# Designing a minibinder for a bacterial nucleotidyltransferase

A methionine sits on a helix of this bacterial nucleotidyltransferase, with greasy side chains and a few charged ones nearby. Our starting minibinder, 79 residues long, lays a four-stranded sheet across that surface. All structures and outcomes here come from computational prediction, and real binding may differ.

Target sequence: MSIKEIKDKLAKYFSTRPEIKVGYIFGSKAKGEKNRLSDIDVAILIDEKKATKNLSYRYKAKVLTELMGILRTQKVDLVILNESPLFLCFRVIRDGLILYSKDEIKRIRFEVKIMSRYLDRKFYYDRHVNLSLATIAKEGIL

Starting binder: DLEYVRFRSGGSLAVERRPEGEYLAVAYDPDGRLRQFIYVREDNVDRLVEAFARALRAAGFPVDDEDVADLRRLLRRLA

Predicted starting complex, target first:
């Protein structure tokens, strides 16, 4: 199943769920690797006001089961970004592909917040090594 | 606070002012993918505009004179 097919199927599903604000694919599939045995790594950002107050094990299991059905494979991992460690959120944003976005401005605010927090954490740990004031580019020179 | 501008190329920039005259920007390609992350510490708005424009051009983002004017307006709102 191609990235385009995954995007089309999952974007439709996400649009039916009012609590899901953003959906990403990340990991090996997002990198264009052609390994049919690779897991499909999906990340979602939810609006907790529209979800049940318990982001429970049952919610995640339900969504994961539905994704497996839509994609016709059990090789699916689901990450809920709201409860994920900062460095995982950073990697999803840096390397992932957007499958769905309900509100572009809210997505951008989330991504900037994660990058800002990542910089604060990295600067704290690298305090005796100056942070580069240069740009970080996705392509080529870092 | 966060400001946002779209360039003539279709790319865009989100800029956050941080404490102590620091600025964080995230640049997106027209597809909405993150392409560039820019961190600058600068007190002078003209030099700040130049630093952002230089960083964007170095990353392959077309930034024309109208885009620079939009960027300057954005940065003045944040200052």
């Amino acid at each position: 199943m191609s990235i385009k097919e995954i995007k089309d199927k999952l974007a439709k599903y996400f649009s039916t769920r009012p609590e899901i604000k953003v959906g990403y694919i990340f990991g090996s599939k997002a990198k264009g690797e052609k390994n049919r045995l690779s897991d499909i790594d999906v990340a979602i950002l939810i609006d907790e006001k529209k979800a049940t107050k318990n982001l429970s094990y049952r919610y995640k299991a339900k969504v994961l089961t539905e994704l497996m059905g839509i994609l016709r494979t059990q090789k699916v991992d689901l990450v809920i970004l709201n409860e994920s460690p900062l460095f995982l959120c950073f990697r999803v944003i840096r390397d992932g592909l957007i499958l769905y976005s309900k509100d572009e401005i809210k997505r951008i605010r989330f991504e900037v917040k994660i990058m800002s927090r990542y910089l604060d954490r990295k600067f704290y740990y690298d305090r005796h090594v100056n942070l580069s004031l240069a740009t970080i580019a996705k392509e080529g020179i870092l | 606070d966060l400001e946002y501008v779209r360039f003539r190329s279709g790319g865009s920039l989100a800029v956050e002012r941080r404490p102590e005259g620091e600025y964080l920007a995230v640049a997106y390609d027209p597809d909405g993918r993150l392409r560039q992350f820019i961190y600058v510490r600068e007190d002078n708005v003209d030099r700040l505009v130049e630093a952002f424009a230089r960083a964007l051009r170095a990353a392959g983002f077309p930034v024309d004179d109208e885009d620079v004017a939009d960027l300057r307006r954005l940065l003045r709102r944040l200052a």

The methionine is target M115, which lies against binder L24 and F37. Binder Y28 hydrogen-bonds to target E111, and binder R18 forms a salt bridge with target D120. In the text below, residues numbered 90 or higher are the target's, and the rest are the binder's. Each candidate is made from, and compared with, the best design so far, called the reference.

## Candidate 1

Does R35→Q/Q36→P make the binder hold the target more tightly?

Prediction: No, binding is weaker. Position 35 makes no lasting contact either way, while position 36 loses a faint touch on target I136 and the binder shifts. Proline lacks a backbone NH and may disturb the fourth strand, though the mutations are not tested separately.

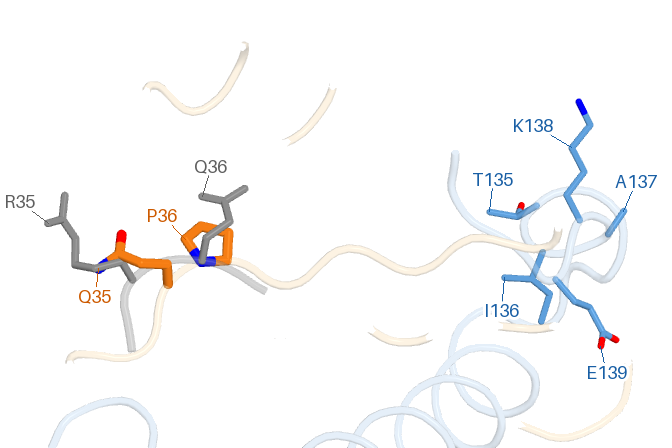
Q36→P/R35→Q near target I136 and K138, with old side chains gray, new ones orange and target residues blue. Throughout, dashed lines are the polar contacts of just the one model drawn; some don't hold up in repeat predictions, and the text doesn't count them.

## Candidate 2

What would you expect from Y39→V?

Prediction: Stronger binding, probably. Tyrosine rests against target L119; valine keeps that contact and, as the binder shifts, also reaches L131 and L133. A compact, strand-friendly side chain seems to fit these leucines better. This becomes the reference.

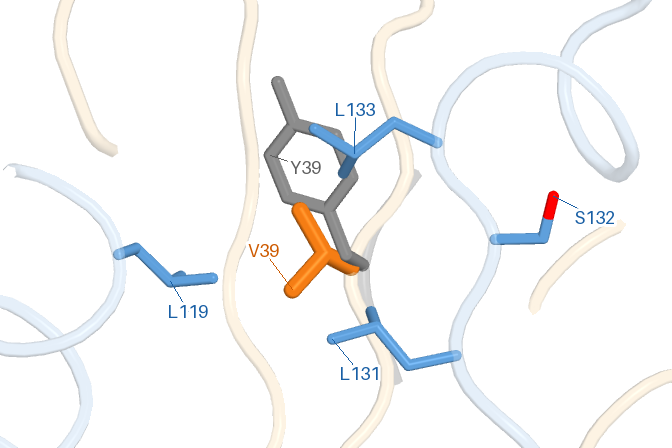
Y39→V beside target L119, L131 and L133.

## Candidate 3

Would L2→E/Y28→F/L34→A be a stronger or a weaker binder?

Prediction: Much weaker, it seems, with no reliable placement on the target. Glutamate puts a charge where L2 meets target R109 and V112, phenylalanine lacks the hydroxyl that bonds to E111, and alanine shortens a side chain grazing I93 and M115. Any of these could contribute.

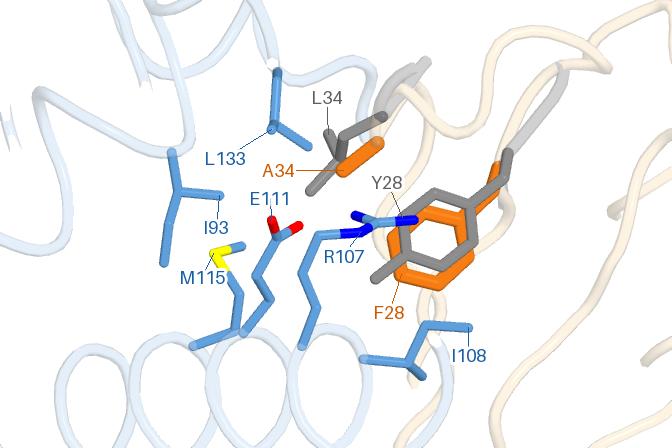
Y28→F/L34→A near target I93, E111 and M115.

## Candidate 4

How would you describe the impact of L24→F/F37→L/R41→Q on binding?

Prediction: Strongly negative, most likely, and the complex becomes uncertain. In the reference, L24 nestles against target M115, S116 and L119, F37 also covers M115, and R41 has no lasting contact. Exchanging the large and small side chains may spoil the fit around the methionine.

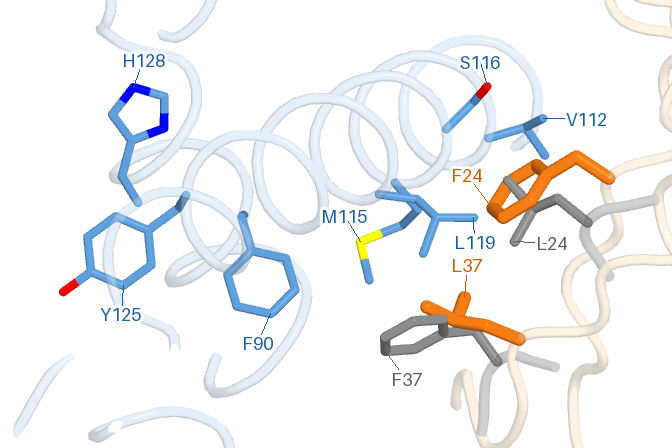
F37→L/L24→F around target M115, S116 and L119.

## Candidate 5

Does the L24→F/R41→S variant bind more tightly than the reference?

Prediction: No, binding is far weaker, again without a dependable pose. Since F37 stays this time, suspicion falls on a ring crowding the space that L24 fills. Both candidates also remove R41, however, so phenylalanine cannot take the blame alone.

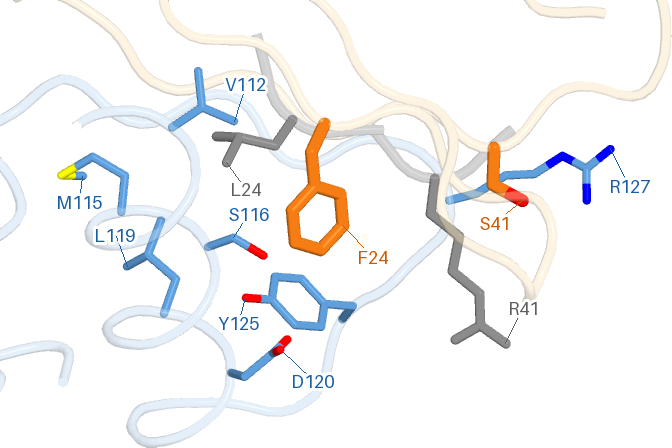
L24→F/R41→S with target M115, S116, L119 and R127.

## Candidate 6

What should happen with L24→Q?

Prediction: Expect much weaker binding. Glutamine hydrogen-bonds to target S116 but gives up leucine's packing against M115 and L119. The binder shifts, E16 loses its bond to S116, and R18 loses its hold on the S116 backbone and L119. One polar bond appears a poor exchange for a snug hydrophobic fit.

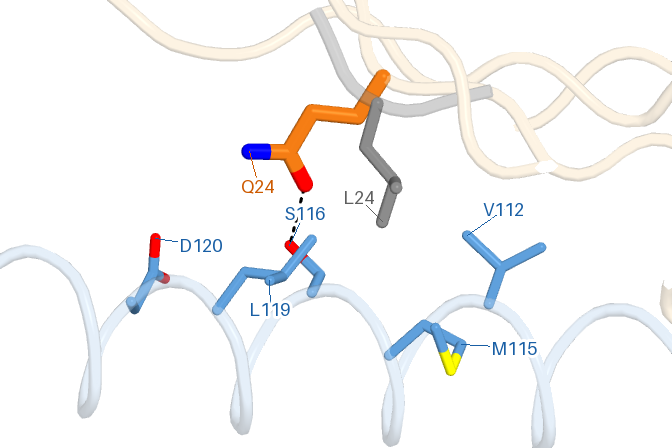
L24→Q facing target M115, S116 and L119.

## Candidate 7

Is Y28→R/I38→V the stronger or the weaker design?

Prediction: Weaker, it seems. Arginine forms a salt bridge with target E111 and reaches I98 and the I93 backbone, but it leaves I108 and approaches the positive R107. V26 comes off V112, and position 38 loses a light touch on L131. Repulsion and lost packing may outweigh the gains.

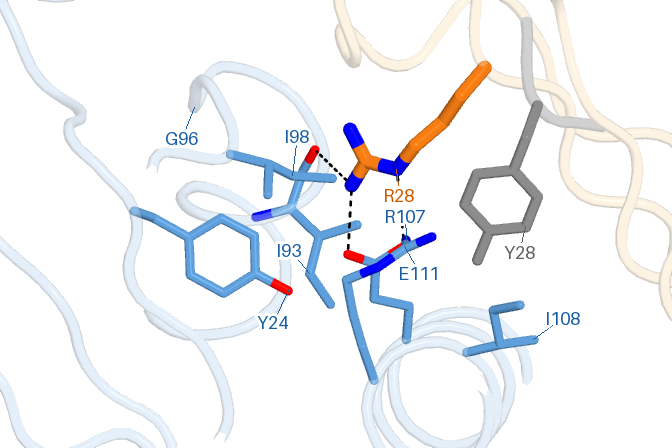
Y28→R among target R107, I108 and E111.

## Candidate 8

What effect does E16→L/F37→W have on binding?

Prediction: Positive, most likely. Leucine gives up glutamate's bond to target S116 but stays against V112, a natural nonpolar partner. Tryptophan offers M115 a broader ring, and Y4 gains I105 as the binder shifts. The pair shares the credit and enters the reference.

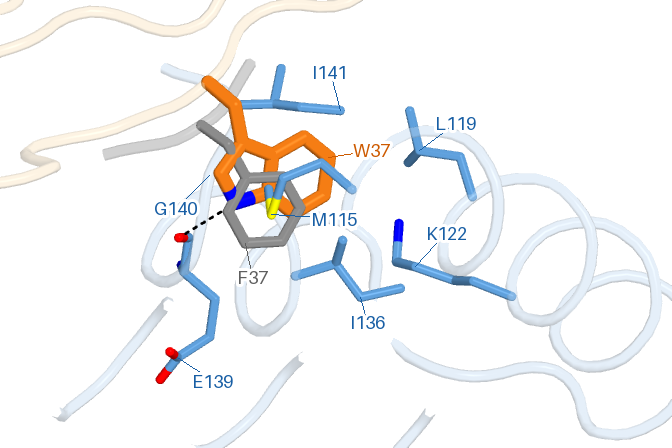
F37→W near target M115, L119 and G140.

## Candidate 9

Does A14→L/V39→F/L56→K tighten binding?

Prediction: No, it is far weaker, and no convincing complex emerges. A14 only skims target I108 and V112, and V39 sits against L119, so added bulk at either could crowd the interface. L56 has no lasting target contact, but lysine there might unsettle the binder's own helix.

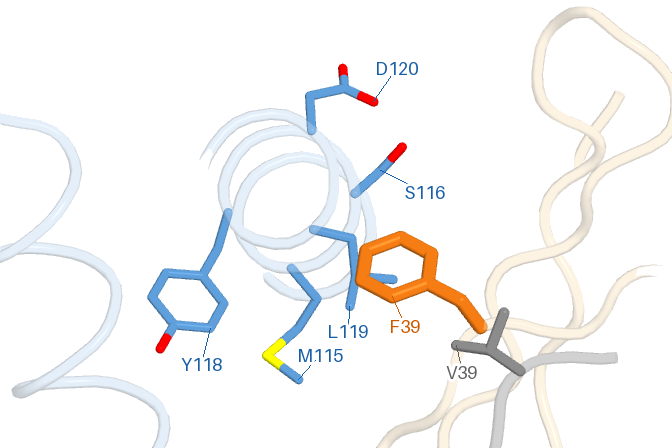
V39→F, laid onto the reference pose, beside target Y118 and L119.

## Candidate 10

What would you expect from Y4→R/F7→L/W37→F?

Prediction: Weaker binding, likely. Tyrosine lies against target I105 and I108, whereas arginine only brushes them. Phenylalanine at 37 keeps M115 and adds F90, and position 7 stays uninvolved. Lost cover over the isoleucines is a plausible cause, though not an isolated one.

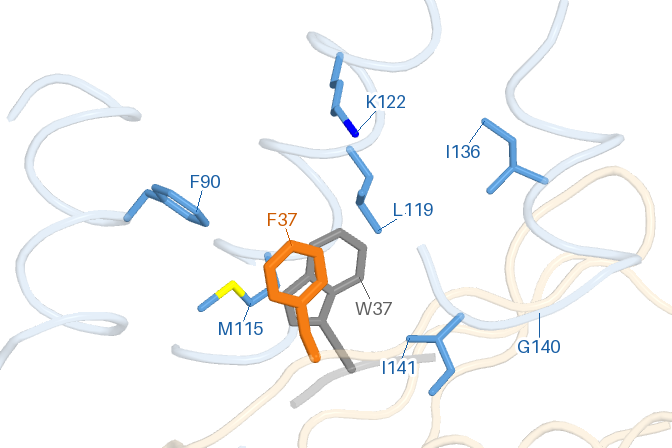
W37→F near target F90 and M115.

## Candidate 11

Would L2→F/V39→Y be stronger or weaker?

Prediction: Weaker, it seems. Position 2 keeps target R109 but trades V112 for I108. The restored tyrosine hardly reaches L119, and R18 slips off that leucine too. This agrees with the earlier preference for a smaller residue at 39.

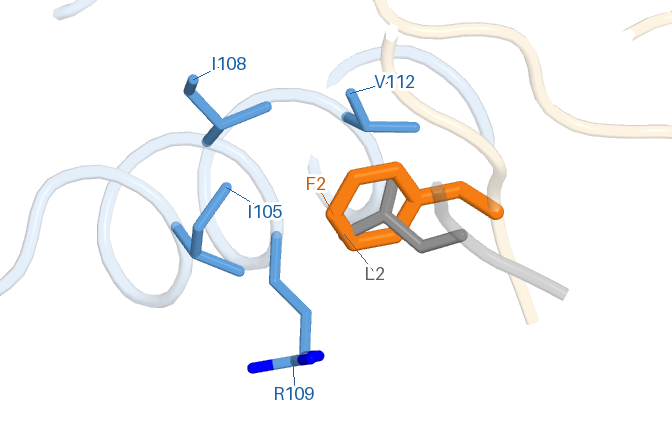
L2→F beside target I108, R109 and V112.

## Candidate 12

How does R18→W/A59→S affect binding?

Prediction: Very negatively, most likely. Tryptophan still touches target L119 and bonds to S116, but loses arginine's salt bridge with D120 and its bond to the S116 backbone. Position 59 makes no lasting contact, so the missing charge pair is the likelier explanation.

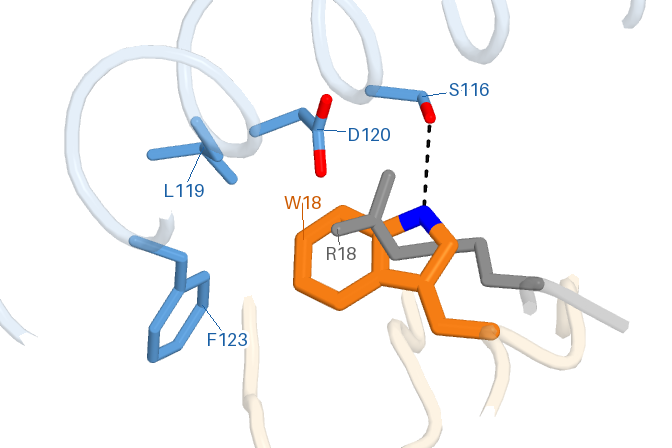
R18→W facing target S116, L119 and D120.

## Candidate 13

Does L34→I/L56→R bind the target more tightly?

Prediction: No, binding is essentially unchanged. Isoleucine, like leucine, only grazes target I93, E111 and M115, and position 56 remains uninvolved. The shifted binder pairs R6 with E104 and brings V26 against M115, without evident benefit. The reference stays.

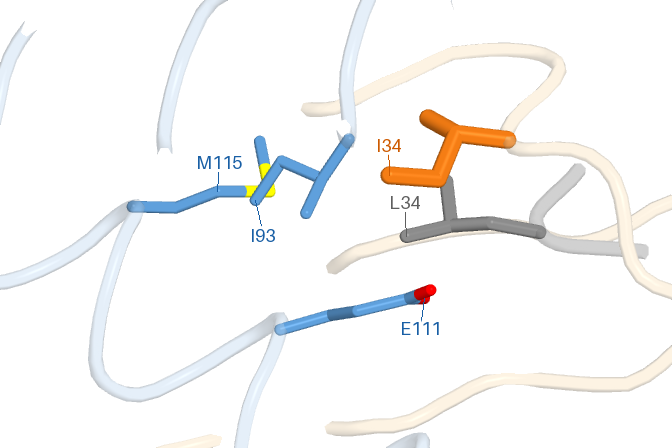
L34→I near target I93, E111 and M115.

## Candidate 14

What would you anticipate for Y28→W/L34→R/W37→Y?

Prediction: Expect weaker binding. Tryptophan keeps target I108 but loses the bond to E111, which the new Y37 takes up. R34 has no lasting contact. Although R35 gains backbone bonds to I93 and G96, V26 leaves V112 and G32 releases R107. Rearranging the contacts apparently costs more than it returns.

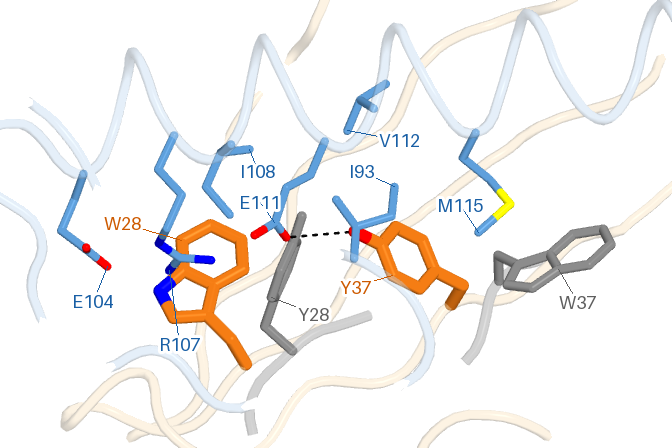
W37→Y/Y28→W around target I108, E111 and M115.

## Candidate 15

Is R33→Y/V39→A/A55→W a stronger or a weaker binder?

Prediction: Neither; it seems equivalent. Where arginine skims target L97, tyrosine settles against L97 and I98 and bonds to the I98 backbone. W37 gains L142, but alanine only brushes L119 and A137, and W55 makes no lasting contact. Gains and losses may cancel, and the reference stays.

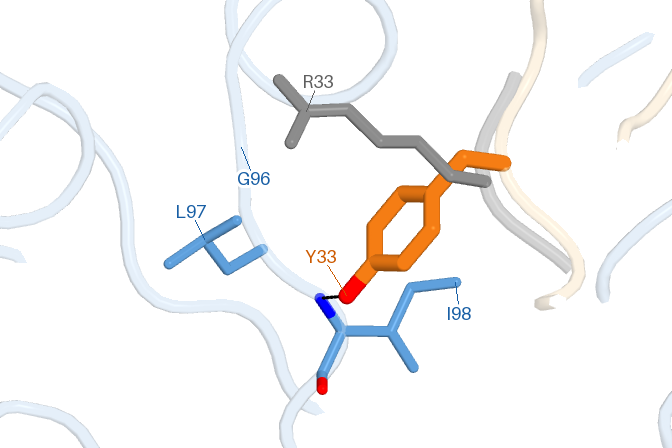
R33→Y beside target L97 and I98.

## Candidate 16

How would you describe the impact of R33→Y/L34→P/V39→A?

Prediction: Positive, most likely. Y33 again engages target L97 and I98, and proline presses against M115 and L142 where leucine made only glancing contacts. The fourth strand now pairs with the target's tail through backbone hydrogen bonds, R35 to L142 and A39 to K138, while Q36 bonds to E139.

Proline may stiffen the loop into a shape that permits this pairing, but this candidate also differs from the previous one in keeping A55. All three mutations enter the reference.

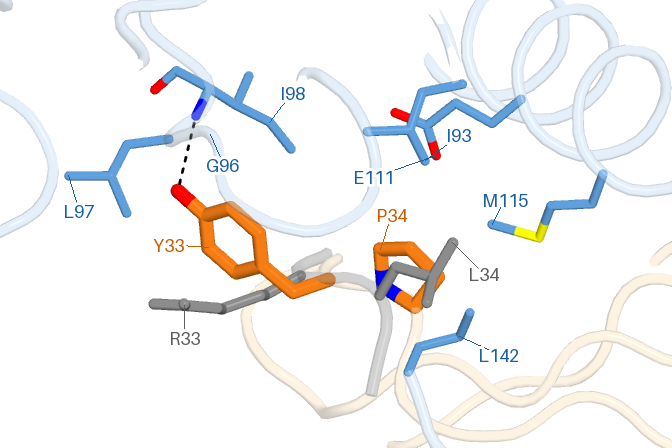
R33→Y/L34→P among target L97, I98, M115 and L142.

## Candidate 17

Does A14→Q give tighter binding?

Prediction: No, binding is weaker. Alanine lies lightly against target I108 and V112. Glutamine instead meets M115 and L119 and bonds to the M115 backbone, with the binder in a different pose. The longer side chain probably cannot fit the earlier arrangement.

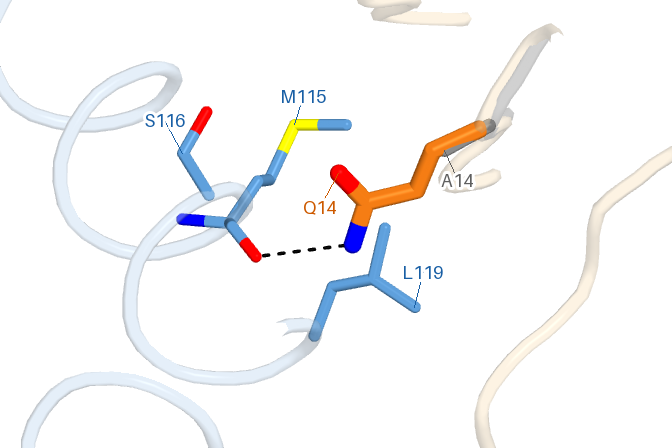
A14→Q near target M115 and L119, with the old binder laid onto the new pose.

## Candidate 18

What would you expect from Y28→R?

Prediction: Much weaker binding, likely, with no trustworthy pose. Tyrosine both covers target I108 and bonds to E111. Arginine could pair with that glutamate, but as in candidate 7, it may forfeit the packing and come too near R107.

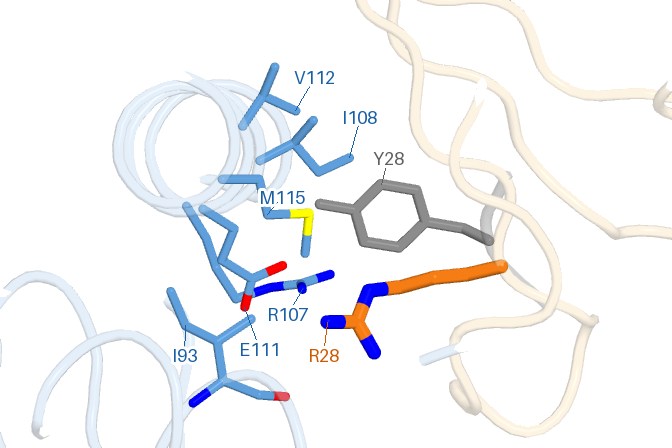
Y28→R, laid onto the reference pose, near target R107, I108 and E111.

## What this target wants

The best design is candidate 16, which carries E16→L/R33→Y/L34→P/F37→W/Y39→A. It is predicted to be far better than the start, with a confidently modelled interface.

Final binder: DLEYVRFRSGGSLAVLRRPEGEYLAVAYDPDGYPRQWIAVREDNVDRLVEAFARALRAAGFPVDDEDVADLRRLLRRLA

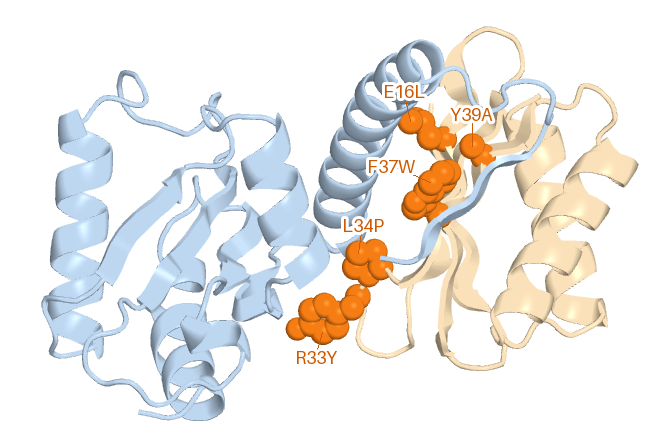
The final complex, with the target pale blue, the binder pale orange and side chains that differ from the start as orange spheres.

The predictions favor a closely fitted hydrophobic face over the target's helix: binder L2, L16 and V26 on target V112, Y4 on I105 and I108, and L24 on M115 and L119. Polar anchors flank it, with R18 reaching S116 and D120, and Y28 supplying both a ring for I108 and a hydroxyl for E111.

At the sheet's edge, they favor Y33, P34, W37 and a small residue at 39 in combination. Together these cover target L97, I98, M115 and L142 and accompany backbone pairing with K138, G140 and L142.

The clearest things to avoid are glutamine at 14 or 24 and arginine at 28. Rings at 24 or 39, proline at 36 and loss of R18 also look unfavorable, though that evidence comes mostly from combined mutations. In these models, a new hydrogen bond or salt bridge seldom repays lost packing.